# Shaping an antibody against glucose-inhibited division protein B

The target is glucose-inhibited division protein B from Chromatocurvus halotolerans, possibly a single domain of it: MRHAAIIVALLSLIACTGDNAADVTLAQLAAQQDDYAGRQVVVSGTLRSHPDPLHYWIEDDAYHRVELDFPGDLTGREGEPLTVRGRFRYQPDRGRSIKVVSLE

The starting antibody Fv: VH: EVKLVESGGGLVQPGGSLRLACATSGFTFSKYVMSWVRQPPGKALEWLGFIHSSKYGETTEYSASVKGRFTISRDNSQSSLYLQMNTLRAEDSATYYCARPGNTTIESTGYWGQGTLVTVSA VL: DIVMTQSPSSLAVSAGEKVTMNCKSSQSVFGWSSERHYLAWYQQKPGQSPKLLIYWASTRQSGVPDRFTGSGSGTDFALTISSVQAEDLAVYYCKQSYPTTTFGGGTKLEIK

This is the structural model for those sequences.
């Protein structure tokens, strides 16, 4: 009698990288800001700025907003559609921002 | 000796247009963001919009109450700020101020003109 | 747009008294990149243009007396005058500039 015990180890390797970003809308970020806090996101909106002091955000047509923490230069791009990838941040006393990794 | 002097106010009919000017001196005008603010008689201050410095492309932002009707512009060679007001309504009657931040790194408007009165009445 | 709510709408006090007036924003006025609250206080004396008192919520503008103190964070802010003087008769406005600019309705201070 042959006894062939084949142990098939099913190794499902889900490669979770730190770059797995959730595709979201600004409305989703506003409605679920606690759920997305600390997560990588990709989100689109229209670029806006305020000069006093200079800061930038993106917004949708319903005025859901997120500040952009971006070290690069956005001067003169106001009114453009922008897609940003980065870490979403939210605190009740600080609001919503994205620490931008890249513009896509 | 920062100086801001508004002019061009007056009586205008509903639906009319008016152009306000703000003559400036005592600072390098092109380096500063400039704002327009109004105050109806006996009422609160209302921000209308700003125009960015030349370094930041002179982009503009407007309050919802005037967006599409008012246009802010600047002439850096004349150190002058302008407000073009179109489609005027009775609720646009106010004293109009131009204003500048206190220094180059502040979030706040620190210098104000004396204002110019606009009255919209039939 | 962010709504700025000031309270009380008016008050009257004797000279030397301490007063506190409040300003509440409908949303945070904190700028993440600058780490500052974009909140300012203005004084407008009768017949005069507004004068900046406080910016970044708590920083006094140059030449403003020490009796004026700004405080608060997030959405809740206050202006305190530690010992009111006769020349402090004015309407006081808070202003936010994040992301756009709006003023509060004002607090009228009268001196008995």
């Amino acid at each position: 009698m042959r006894h062939a015990a084949i142990i098939v180890a099913l190794l499902s390797l889900i490669a979770c990288t730190g770059d797995n970003a959730a595709d979201v809308t600004l409305a989703q970020l506003a409605a679920q800001q606690d759920d997305y806090a600390g997560r990588q996101v990709v989100v689109s909106g229209t670029l806006r700025s305020h000069p006093d002091p200079l800061h930038y955000w993106i917004e949708d047509d319903a005025y859901h907003r997120v500040e952009l923490d971006f070290p690069g230069d956005l001067t003169g791009r106001e009114g453009e559609p922008l897609t940003v990838r980065g870490r979403f941040r939210y605190q009740p006393d600080r609001g919503r921002s994205i620490k931008v990794v890249s513009l896509e | 000796e920062v100086k801001l002097v508004e002019s061009g106010g007056g009586l205008v009919q509903p639906g009319g247009s008016l152009r306000l000017a703000c003559a400036t001196s005592g600072f390098t005008f092109s380096k500063y963001v400039m704002s327009w603010v109004r105050q109806p008689p006996g009422k609160a201050l209302e921000w209308l919009g700003f125009i960015h410095s030349s370094k930041y492309g002179e982009t503009t932002e407007y309050s919802a109450s005037v967006k599409g009707r008012f246009t802010i512009s600047r002439d850096n060679s004349q150190s002058s700020l302008y407000l073009q007001m179109n489609t005027l309504r009775a609720e646009d009657s106010a004293t109009y101020y131009c204003a500048r931040p206190g220094n180059t790194t502040i979030e706040s408007t620190g210098y104000w003109g004396q204002g110019t009165l606009v009255t919209v009445s039939a | 747009d962010i709504v700025m709510t000031q309270s009380p709408s008016s008050l009257a006090v004797s000279a030397g008294e301490k007063v506190t007036m409040n300003c509440k924003s409908s949303q945070s006025v904190f700028g993440w990149s600058s780490e500052r609250h974009y909140l300012a206080w203005y004084q407008q004396k009768p017949g005069q243009s507004p004068k900046l008192l406080i910016y970044w919520a708590s920083t006094r503008q140059s030449g403003v007396p020490d009796r004026f103190t700004g405080s608060g964070s997030g959405t809740d802010f206050a202006l305190t005058i530690s010992s009111v003087q006769a020349e402090d008769l004015a309407v006081y406005y808070c202003k936010q500039s994040y992301p756009t600019t709006t003023f509060g309705g004002g607090t009228k201070l009268e001196i008995k």

The site includes target strands carrying R48, H50, H55, W57, R65, E67 and R94, and a loop running from P51 to L54. Residues are numbered sequentially along each chain, not by an antibody convention.

All structures and outcomes here are computed rather than measured, so real binding may differ. Each step mutates the best design so far, called the reference, and is compared with it.

## Around target P51 and R94

What happens when heavy-chain V33G and light-chain F30L come together? V33 rests on target P51, and F30 on target R94. The pair ranks worse, and the model cannot place the antibody with confidence. Both mutations remove nonpolar surface, which may loosen the fit, but their effects cannot be separated.

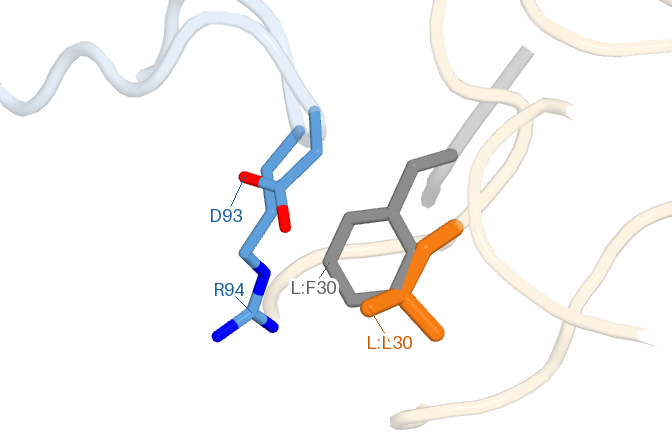
Light-chain F30L near target D93 and R94, with the old side chain in gray, the new one in orange and target residues in blue. Each close-up shows one of several predicted models, with close polar atoms joined by dashes; some don't hold up in repeat predictions, and the text doesn't count them.

How do heavy-chain K55H and I106Y fare? K55 grazes target T75, and I106 grazes target P53. The ranking hardly moves, so the reference stays. H55 remains marginal, while Y106 lies against target P53 and L54. Heavy-chain H52 loses target P51, perhaps offsetting the added packing.

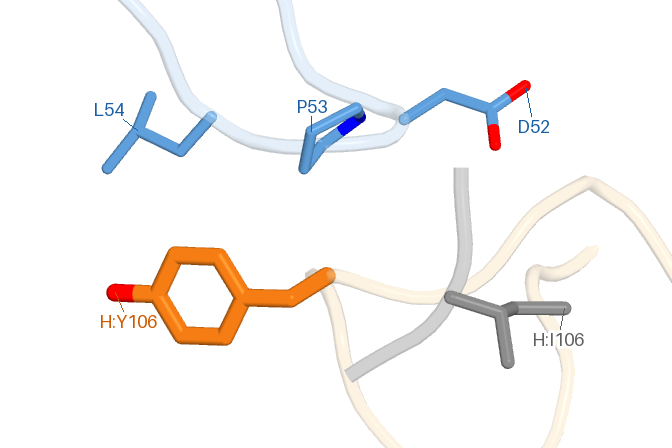
Heavy-chain I106Y beside target D52, P53 and L54.

What does heavy-chain S108R do? In CDR-H3, the backbone of S108 hydrogen-bonds to target D52. The mutation is computed to be neutral and is not kept. The arginine finds no lasting partner, even the acidic D52, and the original bond appears dispensable.

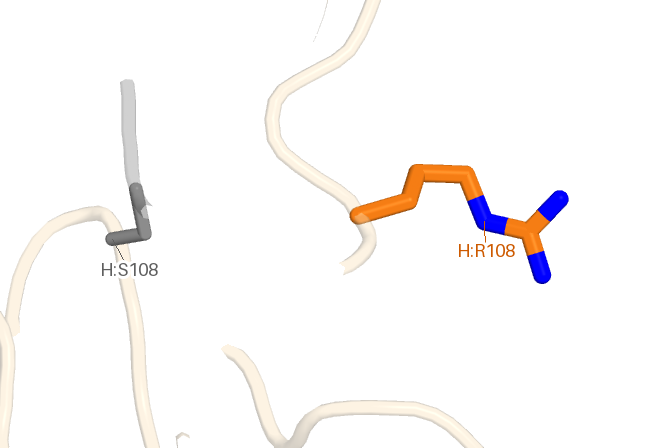
Heavy-chain S108R, with the old binder laid onto the new pose and no target residue close enough to draw.

What about heavy-chain F50R? This CDR-H2 ring covers target H50 and P51. The mutation is expected to hurt, and no reliable pose emerges. A flexible, charged side chain is probably a poor substitute for an aromatic face against these two rings.

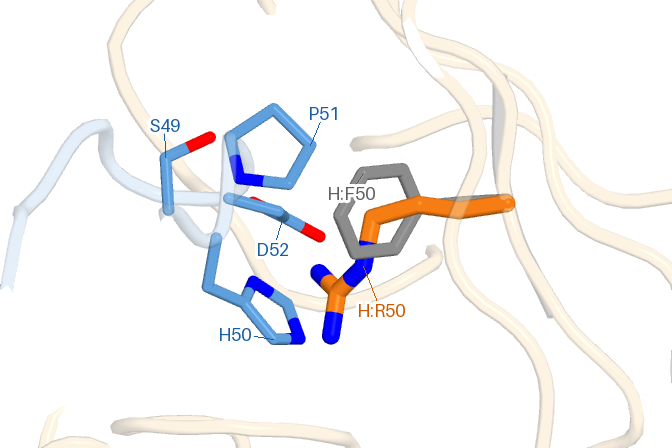
Heavy-chain F50R near target S49, H50, P51 and D52, with the variant laid onto the earlier design's pose.

How does light-chain F30L behave alongside heavy-chain E107N? F30 leans on target R94, while E107 only brushes target D52 and P53. The result is a predicted loss, with the antibody's placement uncertain. Both designs containing F30L rank worse, which casts suspicion on it without isolating it.

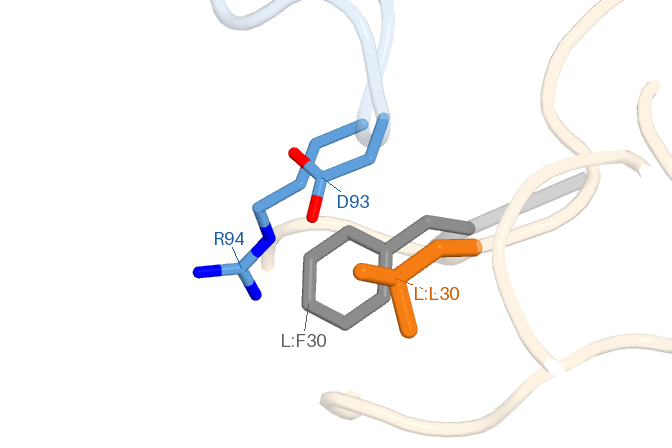
Light-chain F30L beside target D93 and R94.

What follows from light-chain F30D with T101Y? Here F30 gives up its ring against target R94, and T101 its threonine hydrogen bond to target H50. The pair is computed to be unfavorable and yields no trustworthy pose. Aspartate could in principle pair with arginine, but lost packing or crowding by the tyrosine may dominate. The starting design remains the reference.

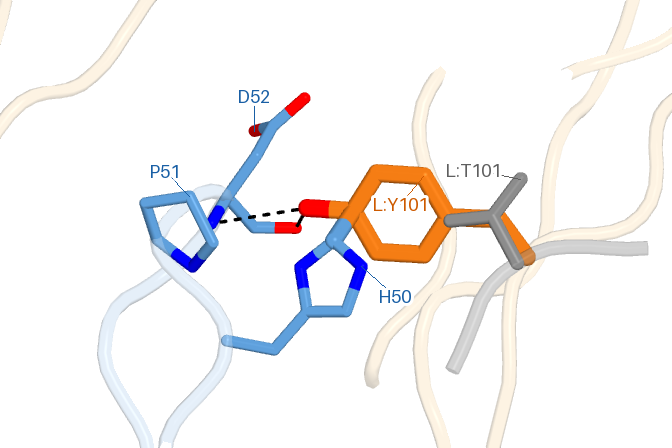
Light-chain T101Y near target H50, P51 and D52.

## Target E67 and the flanks of the site

What comes of heavy-chain N103E with light-chain G31S? N103 has no stable contact, and G31, in CDR-L1, barely reaches target E67. The design ranks far better and becomes the reference, carrying both mutations forward.

S31 now hydrogen-bonds to target E67, while heavy-chain E103 still has no steady partner. Nearby, the backbone of light-chain S33 releases E67, and heavy-chain W47 and light-chain T100 settle against target H50. A small hydroxyl suits a carboxylate, making serine the more visible explanation, though neither mutation is tested alone.

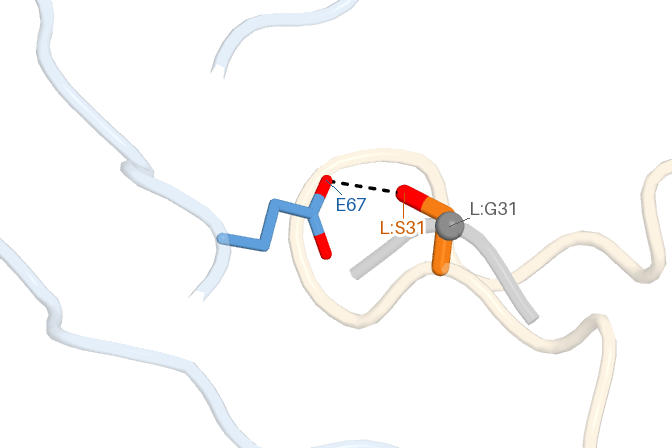
Light-chain G31S next to target E67.

Where do heavy-chain Y56H and light-chain T100G lead? Y56 lies on target L54 and T75, and T100 on target H50 and W57. The modelled interface deteriorates sharply. Histidine keeps the tyrosine's partners, but glycine hardly reaches the threonine's, and the backbone of light-chain P99 loses its bond to target H55. Lost packing and a more flexible CDR-L3 are plausible causes, although Y56H may contribute.

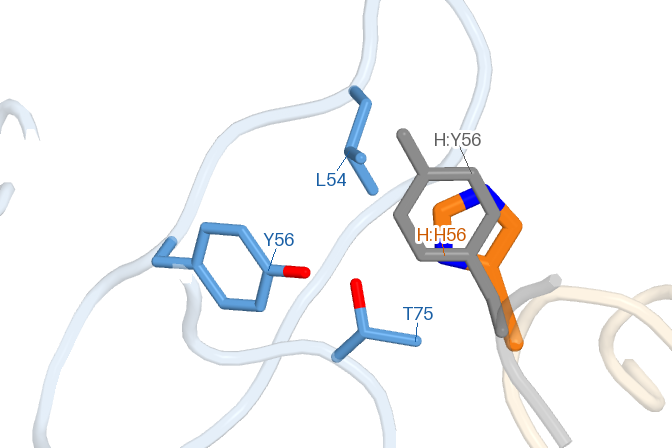
Heavy-chain Y56H among target L54, Y56 and T75.

## CDR-L3 against the target's strands

What is the effect of light-chain Y98L? The tyrosine touches target H55 and E67 and hydrogen-bonds to the latter. This single mutation brings a large predicted gain and enters the reference.

Leucine keeps the contact with target H55 and lets go of E67. Meanwhile, heavy-chain P101 meets target P51, and the backbone of heavy-chain G102 bonds to target D52. The smaller side chain may let the loops seat better, which would outweigh the lost hydrogen bond.

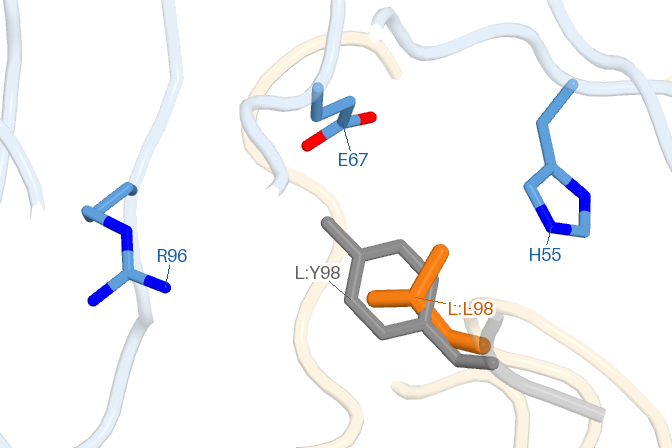
Light-chain Y98L with target H55, E67 and R96.

And next door, what does light-chain P99Y do? Proline sits against target W57 and R65, with its backbone bonded to target H55. The modelled interface improves, and the reference takes on Y99.

Tyrosine keeps both packing partners and hydrogen-bonds to the backbone of target E67. The backbones of light-chain L98 and T100 gain bonds to target H55 and H50, respectively, although CDR-H3 gives back some recent contacts. A broad ring probably suits the flat tryptophan and arginine groups, and removing proline may free the loop to adjust.

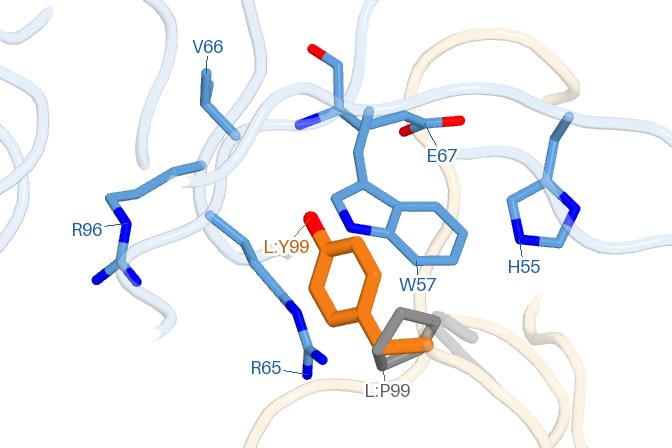
Light-chain P99Y with target H55, W57, R65, V66, E67 and R96.

## Across CDR-L1, CDR-L3 and CDR-H2

Does light-chain S28V change matters? S28 hydrogen-bonds to the backbone of target D93 and touches target R94. The variant ranks about the same and is left behind. Valine packs against both residues, apparently an even trade for the polar contact.

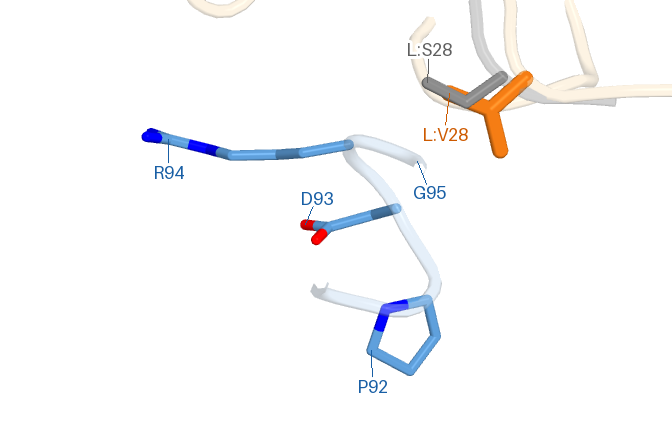
Light-chain S28V beside target P92, D93, R94 and G95.

What if light-chain Y99F removes the hydroxyl? Y99 covers target W57 and R65 and bonds to the backbone of target E67. No real change is predicted, and tyrosine stays. Phenylalanine preserves the packing without the bond, suggesting that the ring matters more than the hydroxyl.

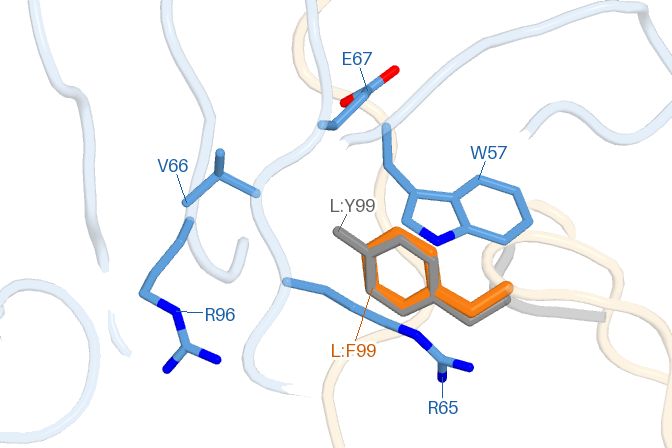
Light-chain Y99F with target W57, R65, V66, E67 and R96.

How do heavy-chain T104D and light-chain S97T compare? T104 has no persistent contact, while S97 bonds to the backbone of target D52 and, through its own backbone, to target H55. The pair comes out level with the reference and is not adopted. D104 remains unengaged. T97 keeps the H55 bond and exchanges the D52 bond for packing on target H50, which may balance out.

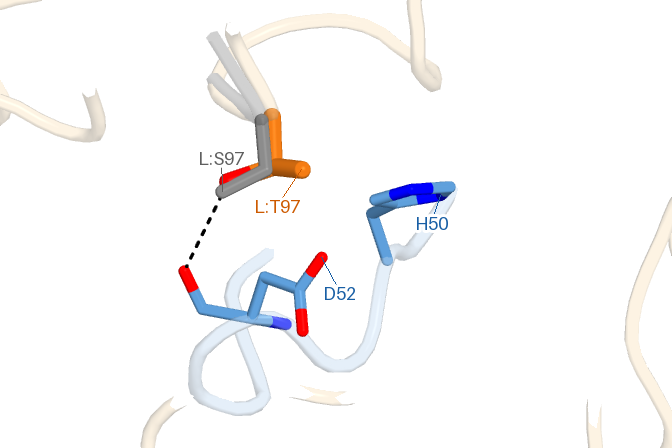
Light-chain S97T near target H50 and D52.

What do light-chain S28M and Y99D do together? S28 contacts target D93 and R94, and Y99 spans target W57 and R65 while bonding to the E67 backbone. The pair ranks far worse.

M28 spreads along target P92 to G95. D99 forms a salt bridge with target R48 and a hydrogen bond with target Y63, but leaves R65 and E67 and approaches the like charge of target E59. Repulsion and the missing ring probably outweigh the new bonds, though methionine may share responsibility.

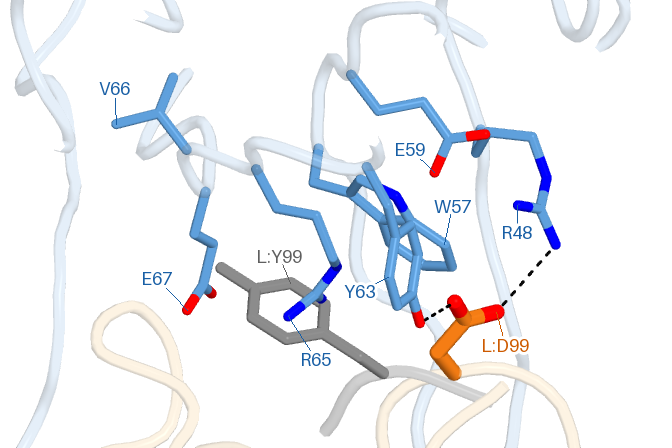
Light-chain Y99D among target R48, W57, E59, Y63, R65, V66 and E67.

What does a hydroxyl do in heavy-chain F50Y? F50 lies over target H50 and P51. The effect is computed to be neutral, so phenylalanine remains. Tyrosine retains that packing and adds hydrogen bonding to target S49, while heavy-chain K67 comes near the like-charged target R48. Considered with F50R, this points to the ring as the useful feature.

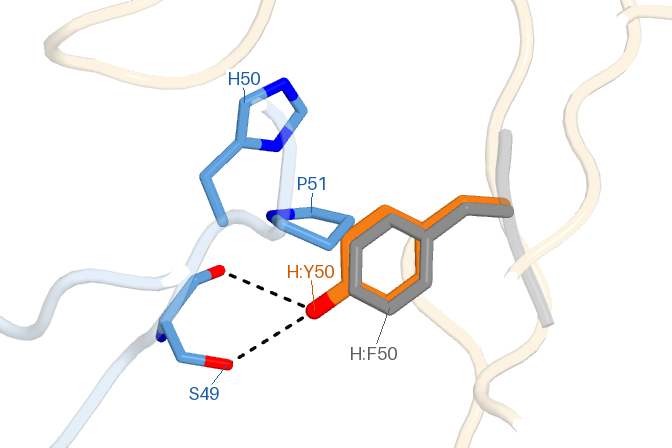
Heavy-chain F50Y beside target S49, H50 and P51.

How does light-chain L98N combine with Y99L? The L98 backbone bonds to target H55, and Y99 contacts target W57, R65 and the E67 backbone. The pair is expected to hurt considerably.

N98 keeps its backbone bond, and L99 still reaches W57 and R65. The E67 bond disappears, as does the one between light-chain S97 and target H55. Since Y99F tolerates losing the E67 bond, likelier causes are the absent ring, a polar residue at 98, or both.

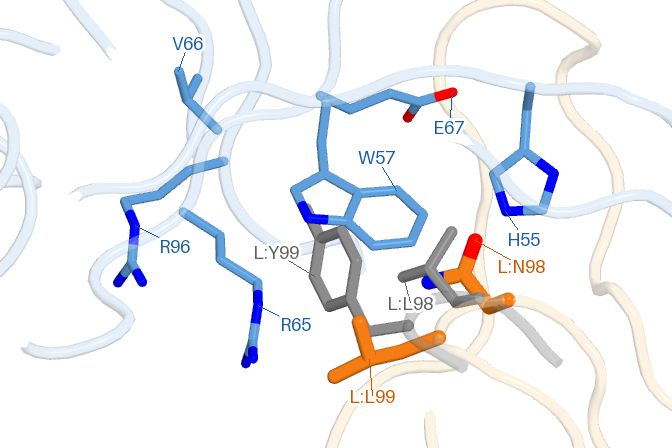
Light-chain L98N and Y99L with target H55, W57, R65, V66, E67 and R96.

## What the target wants

The best design ranks far better than the start and has a confidently predicted interface. It carries heavy-chain N103E and light-chain G31S, Y98L and P99Y: VH: EVKLVESGGGLVQPGGSLRLACATSGFTFSKYVMSWVRQPPGKALEWLGFIHSSKYGETTEYSASVKGRFTISRDNSQSSLYLQMNTLRAEDSATYYCARPGETTIESTGYWGQGTLVTVSA VL: DIVMTQSPSSLAVSAGEKVTMNCKSSQSVFSWSSERHYLAWYQQKPGQSPKLLIYWASTRQSGVPDRFTGSGSGTDFALTISSVQAEDLAVYYCKQSLYTTTFGGGTKLEIK

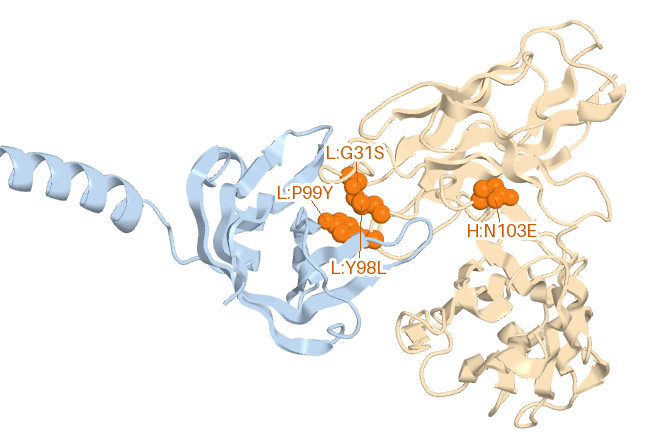
The whole final complex, with the target in pale blue, the binder in pale orange and side chains that differ from the start as orange spheres.

The predictions favor aromatic rings at heavy-chain 50, over target H50 and P51, and at light-chain 99, over target W57 and R65. Phenylalanine and tyrosine serve about equally at each. They also favor leucine over tyrosine at light-chain 98, in a CDR-L3 whose backbone bonds to target H50 and H55.

In CDR-L1, a small hydroxyl at light-chain 31 appears to suit target E67, although that evidence comes from a paired step. Light-chain W32 packs broadly from target R89 to S97, and heavy-chain E61 pairs with target R48, but neither is tested. Heavy-chain V33 and Y56 and light-chain F30, T100 and T101 are prudent to retain, though each is changed only alongside another mutation.

The predictions argue against replacing the interface rings with charged or smaller side chains at heavy-chain 50 and light-chain 99, and against stripping packing from CDR-L3. They offer little reward for extra contacts at the edges, or for an added hydrogen bond where a ring already fits.